Nanobody recognition of the molybdopterin synthase sulfur carrier subunit

The target is the bacterial molybdopterin synthase sulfur carrier subunit.

Target sequence: MTLAMLYFAWVRETIGTGAETVDPPVDVATVAQLIDWLSDRSPAHAEALADRGRLRAAVDQRFVPLDATIDGAREVAIFPPVTGG

Starting nanobody, numbered sequentially rather than by an antibody scheme: QVQLQESGGGLVQPGGSLRLSCAASGFTISNAWMSWVRQAPGEGREWVSDIIGAGGDRYYADSVKGRFTIARDNVKNTLYLLMDSLKSDDTAVYYCARMNTEPDEDGKLFYWGQGTQVTVSS

Backbone model:
Amino acid sequence: MTLAMLYFAWVRETIGTGAETVDPPVDVATVAQLIDWLSDRSPAHAEALADRGRLRAAVDQRFVPLDATIDGAREVAIFPPVTGG
Amino acid sequence: QVQLQESGGGLVQPGGSLRLSCAASGFTISNAWMSWVRQAPGEGREWVSDIIGAGGDRYYADSVKGRFTIARDNVKNTLYLLMDSLKSDDTAVYYCARMNTEPDEDGKLFYWGQGTQVTVSS
Repeated sequence: MTLAMLYFAWVRETIGTGAETVDPPVDVATVAQLIDWLSDRSPAHAEALADRGRLRAAVDQRFVPLDATIDGAREVAIFPPVTGG
Repeated sequence: QVQLQESGGGLVQPGGSLRLSCAASGFTISNAWMSWVRQAPGEGREWVSDIIGAGGDRYYADSVKGRFTIARDNVKNTLYLLMDSLKSDDTAVYYCARMNTEPDEDGKLFYWGQGTQVTVSS
């Protein structure tokens, strides 16, 4: 499936881009599985996505836990938590 | 209600400068995750800059680093984008956005302003 990725803050800086289009296989069904699959794209992806405790996600601009489905999603955002908000 | 109202767009020559403003109401920007996002005709949205949280960490797209500055005035509850050395590629509608840091009732990631047009043309 074709999926638009958005990255923010230090995730964006570490990966080196704020956006990319990817085509994960159908057996990548959750955000957590997507993070695992993305981690193999480059050393930068692996570094940015290594610690799940530092990551939050949204699917189609709605917050989700990392075990949420990405089936039918058009866009997934990955970003750090922010304190004070 | 969260409301965001942009202003300060216009027509400018290459090399010129503009300051965009975004007046916020319904929340306090001093500890919010605020973004400037631009969209040229027929293109996707580009997150140009962010200022994040009380600490005020700032991030910029590579396309604008060194030319654009994000700032906020917590007294006026207003976000700014200071744009210098403007190029034709900077032509777009510029949107102010507030990124939610935690899920709210709706679970939305962003609240959006209406946009302000910036046109860089010789």

All structures and effects on binding described here are computed, and none has been tested by experiment.

With T101S/L109P, the modeled complex seems far more loosely bound than with the starting nanobody, which remains the incumbent, or best design so far. Both edits lie in the binder's CDR3 loop. T101 rests against target V82, while L109 nestles among target A58, Q61, F63 and F79 and makes a main-chain hydrogen bond with Q61. Proline lacks an amide hydrogen and constrains the backbone, which could disrupt that pairing, but the variant has no reliable pose to inspect.

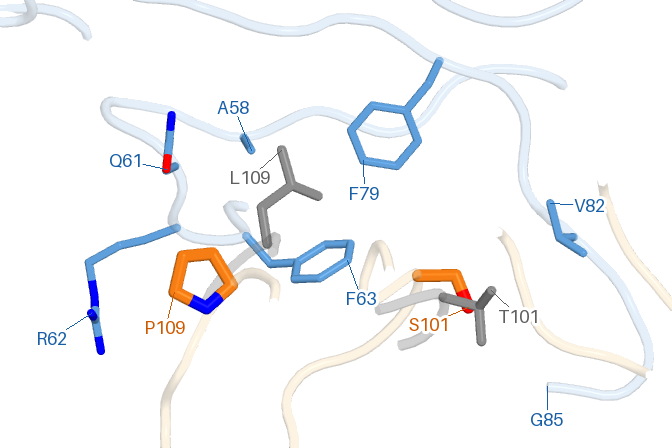
L109P/T101S laid onto the earlier pose, with old side chains in gray, new ones in orange and target residues, including Q61, F63, F79 and V82, in blue. In every panel, a dashed line is a polar contact in that particular model; the text counts only contacts that most of the models share.

For Y59V/P103L, predicted affinity declines steeply from the incumbent. Y59 in CDR2 lies against target A9 and E13, and P103 in CDR3 against target F63. Valine has less reach than tyrosine, and leucine gives up proline's rigidity. The variant cannot be placed with confidence, and either edit could be responsible.

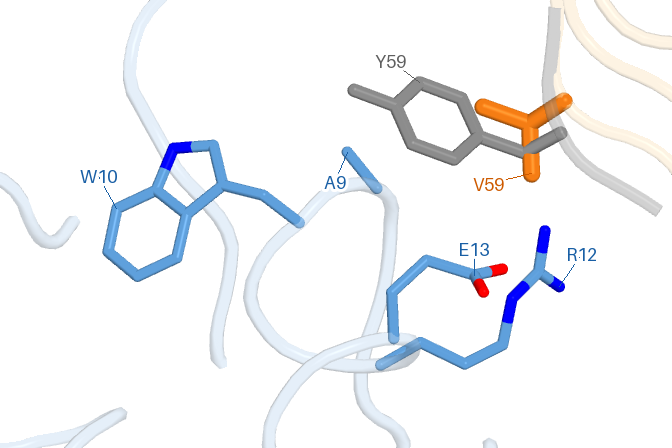
Y59V beside target A9, W10, R12 and E13.

I52L/G107K moves predicted binding neither up nor down appreciably, and the incumbent stays. In CDR2, I52 sits against target V82, whereas leucine only grazes target A9. In CDR3, lysine keeps glycine's main-chain hydrogen bond with target F63. A bond between backbones needs no particular side chain, which may explain the tolerance.

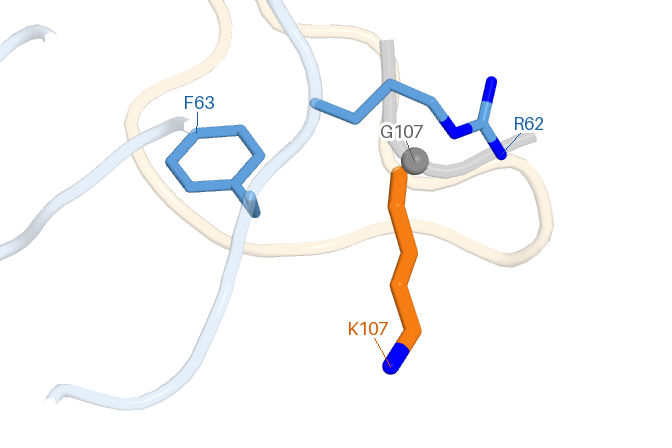
G107K beside target R62 and F63.

Carrying T101I, the binder is expected to bind about as well as the incumbent, and the edit is not kept. Isoleucine meets target V82 as threonine does. Both are branched at the beta carbon, and their equivalence suggests that the threonine hydroxyl contributes little here.

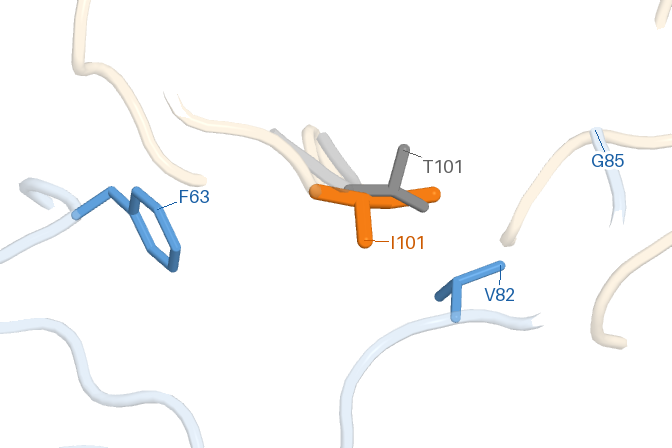
T101I with target F63, V82 and G85.

The model indicates that L109I/F110L greatly weakens the interface. In the incumbent, L109 occupies the largely nonpolar patch around target A58, F63 and F79, and its neighbor F110 leans on target F8. No dependable pose emerges for the variant. Since both replacements are hydrophobic, shape or size probably matters at one or both positions.

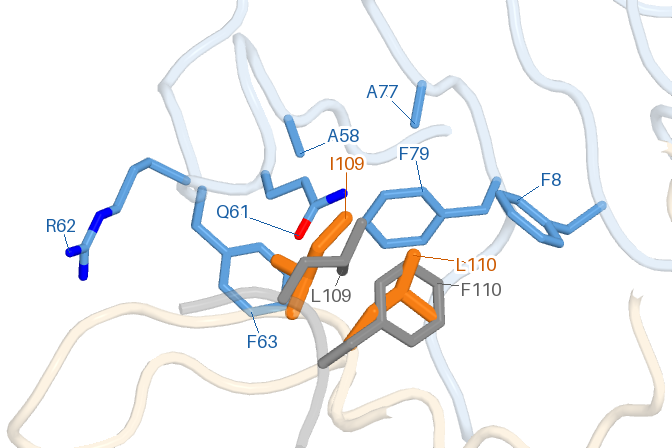
L109I/F110L among target F8, A58, Q61, F63 and F79.

Design D106E is predicted to preserve affinity, and does not displace the incumbent. This CDR3 residue forms a hydrogen bond to target R62 through the backbone both before and after the edit. Lengthening the acidic side chain by a methylene group appears to matter little.

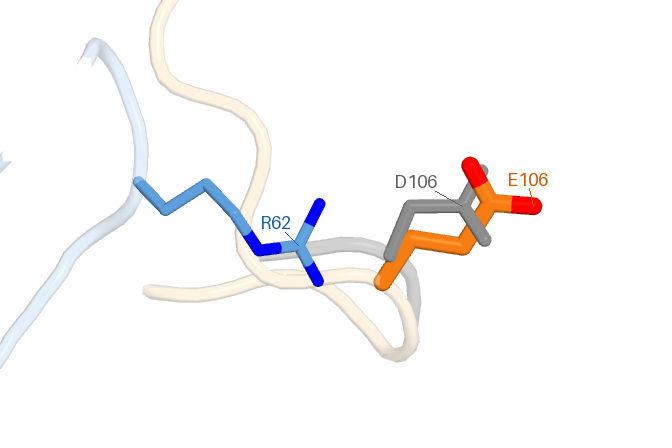
D106E next to target R62.

With L109E, the computed complex looks much more loosely bound. Leucine's contacts with target A58, Q61, F63 and F79 give way to an uncertain pose. This single edit shows that the position is sensitive in its own right. A likely reason is that a carboxylate must shed water to enter the patch and gains little in return from alanine and phenylalanine side chains.

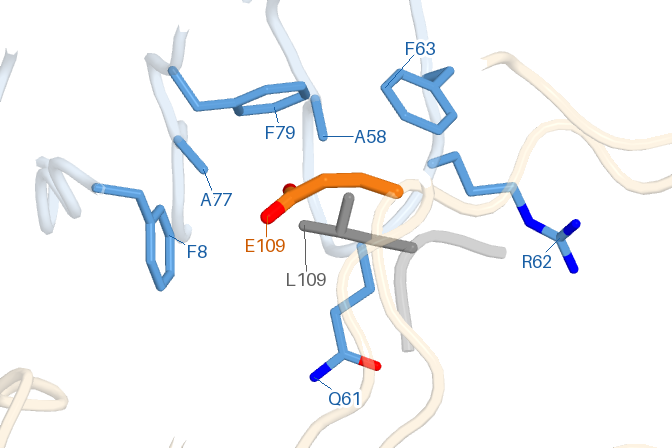
L109E facing target A58, Q61, F63 and F79.

For P103E/D106W, predicted affinity improves, and this design becomes the incumbent. Binder position 103 trades proline's contact with target F63 for a salt bridge and packing with target R56. At binder position 106, tryptophan gives up the hydrogen bond to target R62 and spreads over target F63, V64 and P65. Nearby, binder T101 gains contact with target F79, while binder N100 and L109 lose theirs with target F63. Charge pairing and added nonpolar burial are both plausible benefits, and this design cannot separate them.

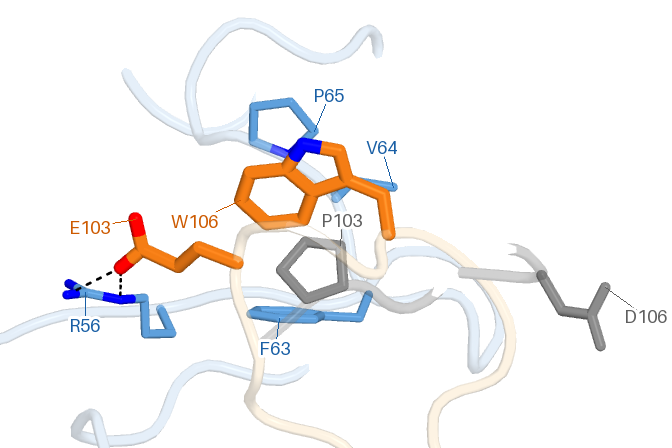
P103E/D106W with target R56, F63, V64 and P65, the old binder laid onto the new pose.

M99G/F110L sends predicted binding sharply downward. In the incumbent, M99 of CDR3 lies against target F8 and F79, while binder F110 only brushes target F8 and Q61. Glycine removes a flexible nonpolar side chain well suited to aromatic rings and may loosen the loop. The new contacts are unresolved, however, and F110L has now appeared in two poor designs, so the loss cannot be assigned to M99G alone.

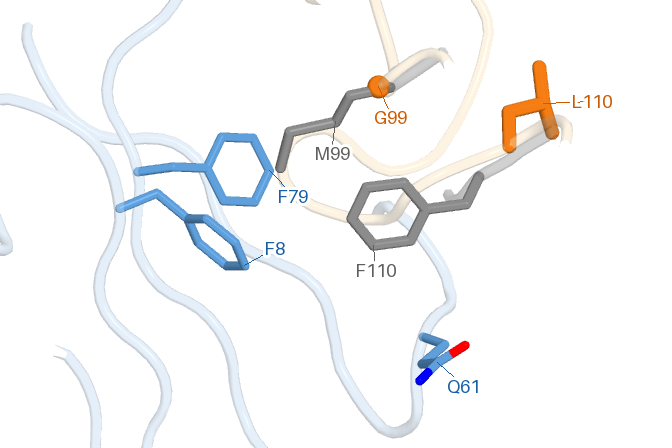
M99G/F110L laid onto the earlier pose, near target F8, Q61 and F79.

Carrying G53V/E105F, the binder is impaired in predicted binding relative to the incumbent. Position 53 in CDR2 shifts a glancing contact from target V82 to T83. In CDR3, E105 scarcely reaches target F63, whereas phenylalanine settles on target V64 and P65. Binder W106 leaves target F63 and gains a backbone hydrogen bond to target R62, and binder L109 regains target F63. Meanwhile, framework W47 of the binder loses its backbone hydrogen bond to target R12, and binder T101 loses target F79. The new hydrophobic contact may cost more in rearrangement than it returns.

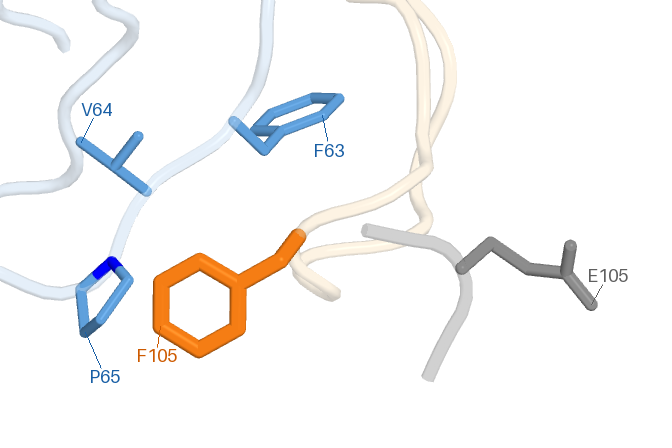
E105F with target F63, V64 and P65, the old binder laid onto the new pose.

According to the model, D57T/T101S strengthens the interface, and both edits join the incumbent. D57 in CDR2 has no persistent target contact, and threonine just reaches target G85. Binder T101 lies against target F79 and V82, whereas serine only skims target F63 and V82. These faint contacts do not explain the gain, and neither edit can be credited separately.

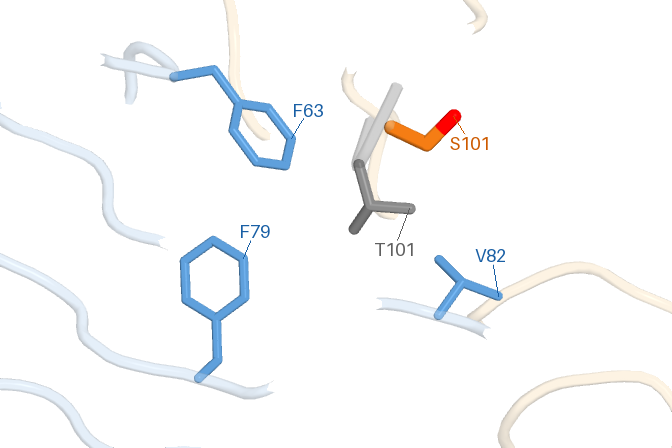
T101S near target F63, F79 and V82.

Design W106E/L109K is predicted to lower affinity greatly. It puts charges where the incumbent has W106 on target F63, V64 and P65, and L109 on target A58, Q61 and F79. No trustworthy pose results. The outcome agrees with L109E in suggesting that the leucine's site accommodates charge poorly, although the other edit may contribute.

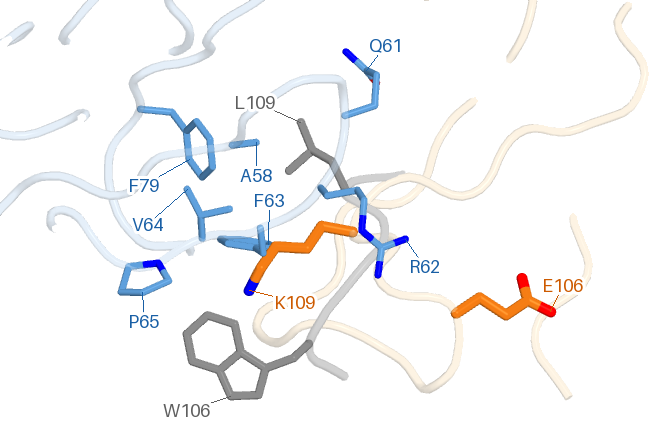
W106E/L109K laid onto the earlier pose, with target A58, Q61, F63, V64, P65 and F79.

With G53H/K108Y, the modeled complex seems far less tightly bound. Binder G53 makes only marginal contact with target V82, as binder K108 does with target Q61 and R62, and the variant's placement is uncertain. Such light contacts do not account for so large a loss. Crowding or backbone strain at position 53 is possible, since both designs that replace this glycine fare worse, but each carries a second edit.

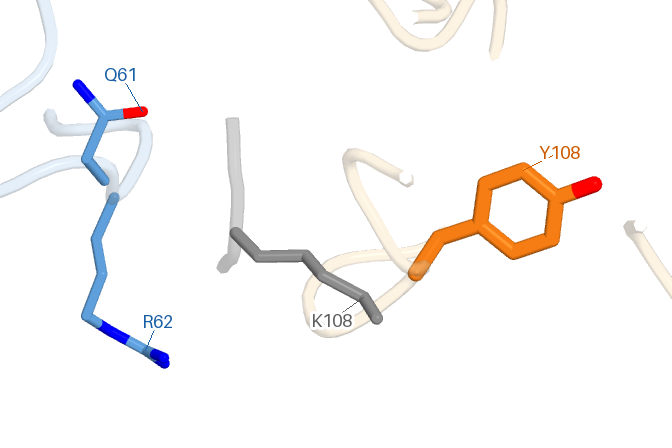
K108Y laid onto the earlier pose, beside target Q61 and R62.

For Y59H, computed affinity falls far below that of the incumbent. The tyrosine lies across target A9, W10, E13 and G85 and forms a hydrogen bond to the backbone of G85, while the histidine variant finds no well-defined pose. A smaller, more polar ring probably cannot cover the same surface or reach as far as the hydroxyl. A need for tyrosine's size also fits the earlier design containing Y59V.

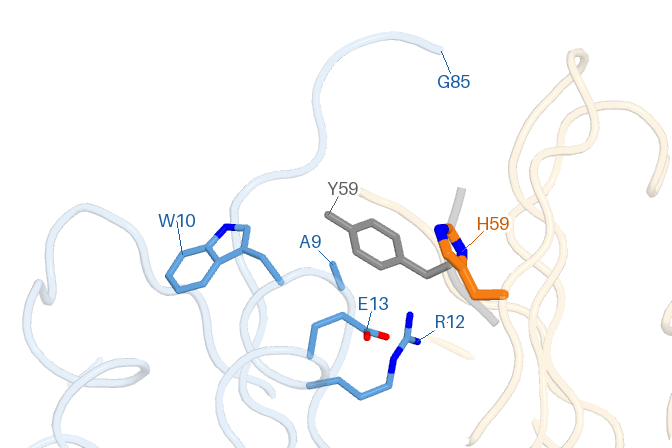
Y59H among target A9, W10, R12, E13 and G85.

W106D moves predicted binding upward, and this return to the starting residue gives the new incumbent. Tryptophan's contacts with target F63, V64 and P65 are exchanged for the backbone hydrogen bond to target R62, and binder M99 shifts from target F8 to F63. An acidic residue may suit the neighborhood of the arginine or let the loop seat better, consistent with the neutral D106E. The result hints that P103E supplied the earlier joint gain, though the surrounding sequence has since changed.

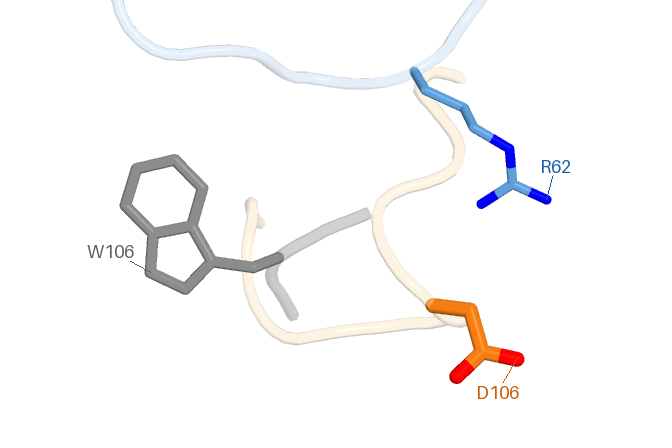
W106D beside target R62, the old binder laid onto the new pose.

Carrying E102Y/L109P, the binder is expected to bind much more weakly than the incumbent. Binder E102 rests on target F63, and binder L109 contacts target A58, Q61, F63 and F79 while pairing its backbone with Q61. The variant yields no reliable contacts. Proline could again disrupt that pairing, but the effect of the tyrosine is not isolated.

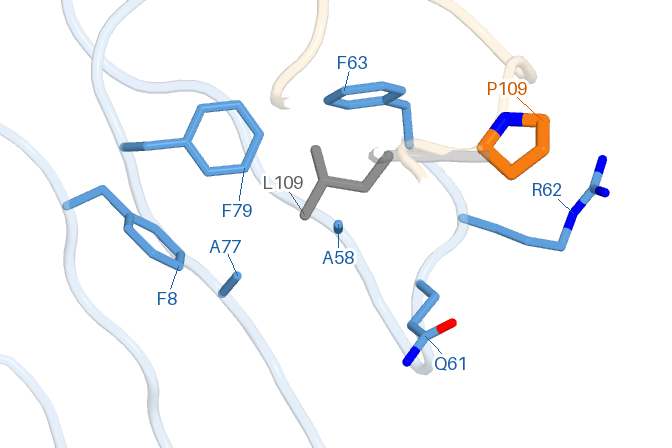
L109P among target A58, Q61, F63 and F79.

The model finds that G107Y leaves the interface about as strong as before, so the incumbent stands. Tyrosine retains the main-chain hydrogen bond with target F63, as lysine does in the earlier design. This position appears to act through its backbone, with little to gain from a larger side chain.

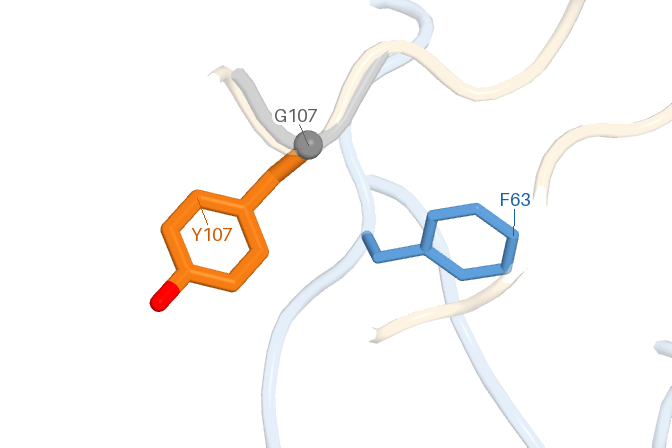
G107Y next to target F63.

Design S101T/L109H is predicted to reduce affinity severely. Binder S101 only brushes target F63, whereas binder L109 fills the patch formed by target A58, Q61, F63 and F79. The variant has no settled pose. Threonine at 101 is compatible with a defined complex in earlier designs, so the flat, polar histidine is the likelier cause.

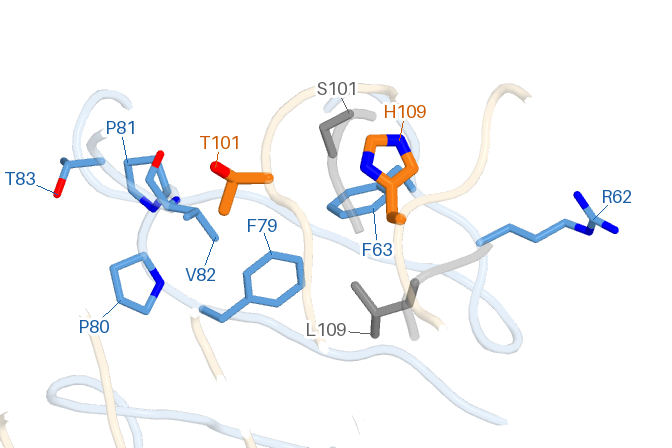
S101T/L109H laid onto the earlier pose, with target R62, F63, F79, P80 and V82.

The best design overall is the incumbent established by W106D. It differs from the start by D57T/T101S/P103E and is predicted to bind far better, with a confidently modeled interface.

Final sequence: QVQLQESGGGLVQPGGSLRLSCAASGFTISNAWMSWVRQAPGEGREWVSDIIGAGGTRYYADSVKGRFTIARDNVKNTLYLLMDSLKSDDTAVYYCARMNSEEDEDGKLFYWGQGTQVTVSS

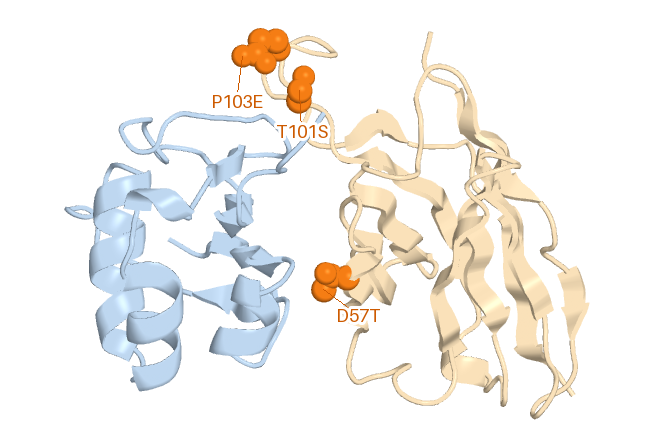
The whole final complex, with the target in pale blue, the binder in pale orange and the side chains of D57T/T101S/P103E as orange spheres.

The predictions favor a binder that covers this target's nonpolar surface with well-fitted hydrophobic and aromatic side chains. The clearest preferences, each supported by a single edit, are leucine at binder position 109, against target A58, Q61, F63 and F79, and tyrosine at binder position 59, against target A9, W10 and E13. Binder M99 on target F63, F79 and V82, and binder F110 on target F8, also appear worth keeping, though they are edited only in combinations. Binder W33 covers target F8, A9, P80 and V82, and binder W47 covers target L6 and F8, but neither is varied.

The models also favor a CDR3 that preserves the backbone hydrogen bonds from binder positions 106, 107 and 109 to target R62, F63 and Q61, respectively. In the binder, aspartate is preferred to tryptophan at 106, where glutamate is also tolerated, and 107 accepts large side chains without benefit. Binder T57, S101 and E103 are favored as a set, with no clear explanation in the final contacts, where the salt bridge to target R56 is not evident. The predictions argue against charge, polar rings or proline at 109 and smaller residues at 59, and more tentatively against replacing glycine at 53. They also caution against adding aromatic bulk at 105 or 106 merely because it touches more of the target.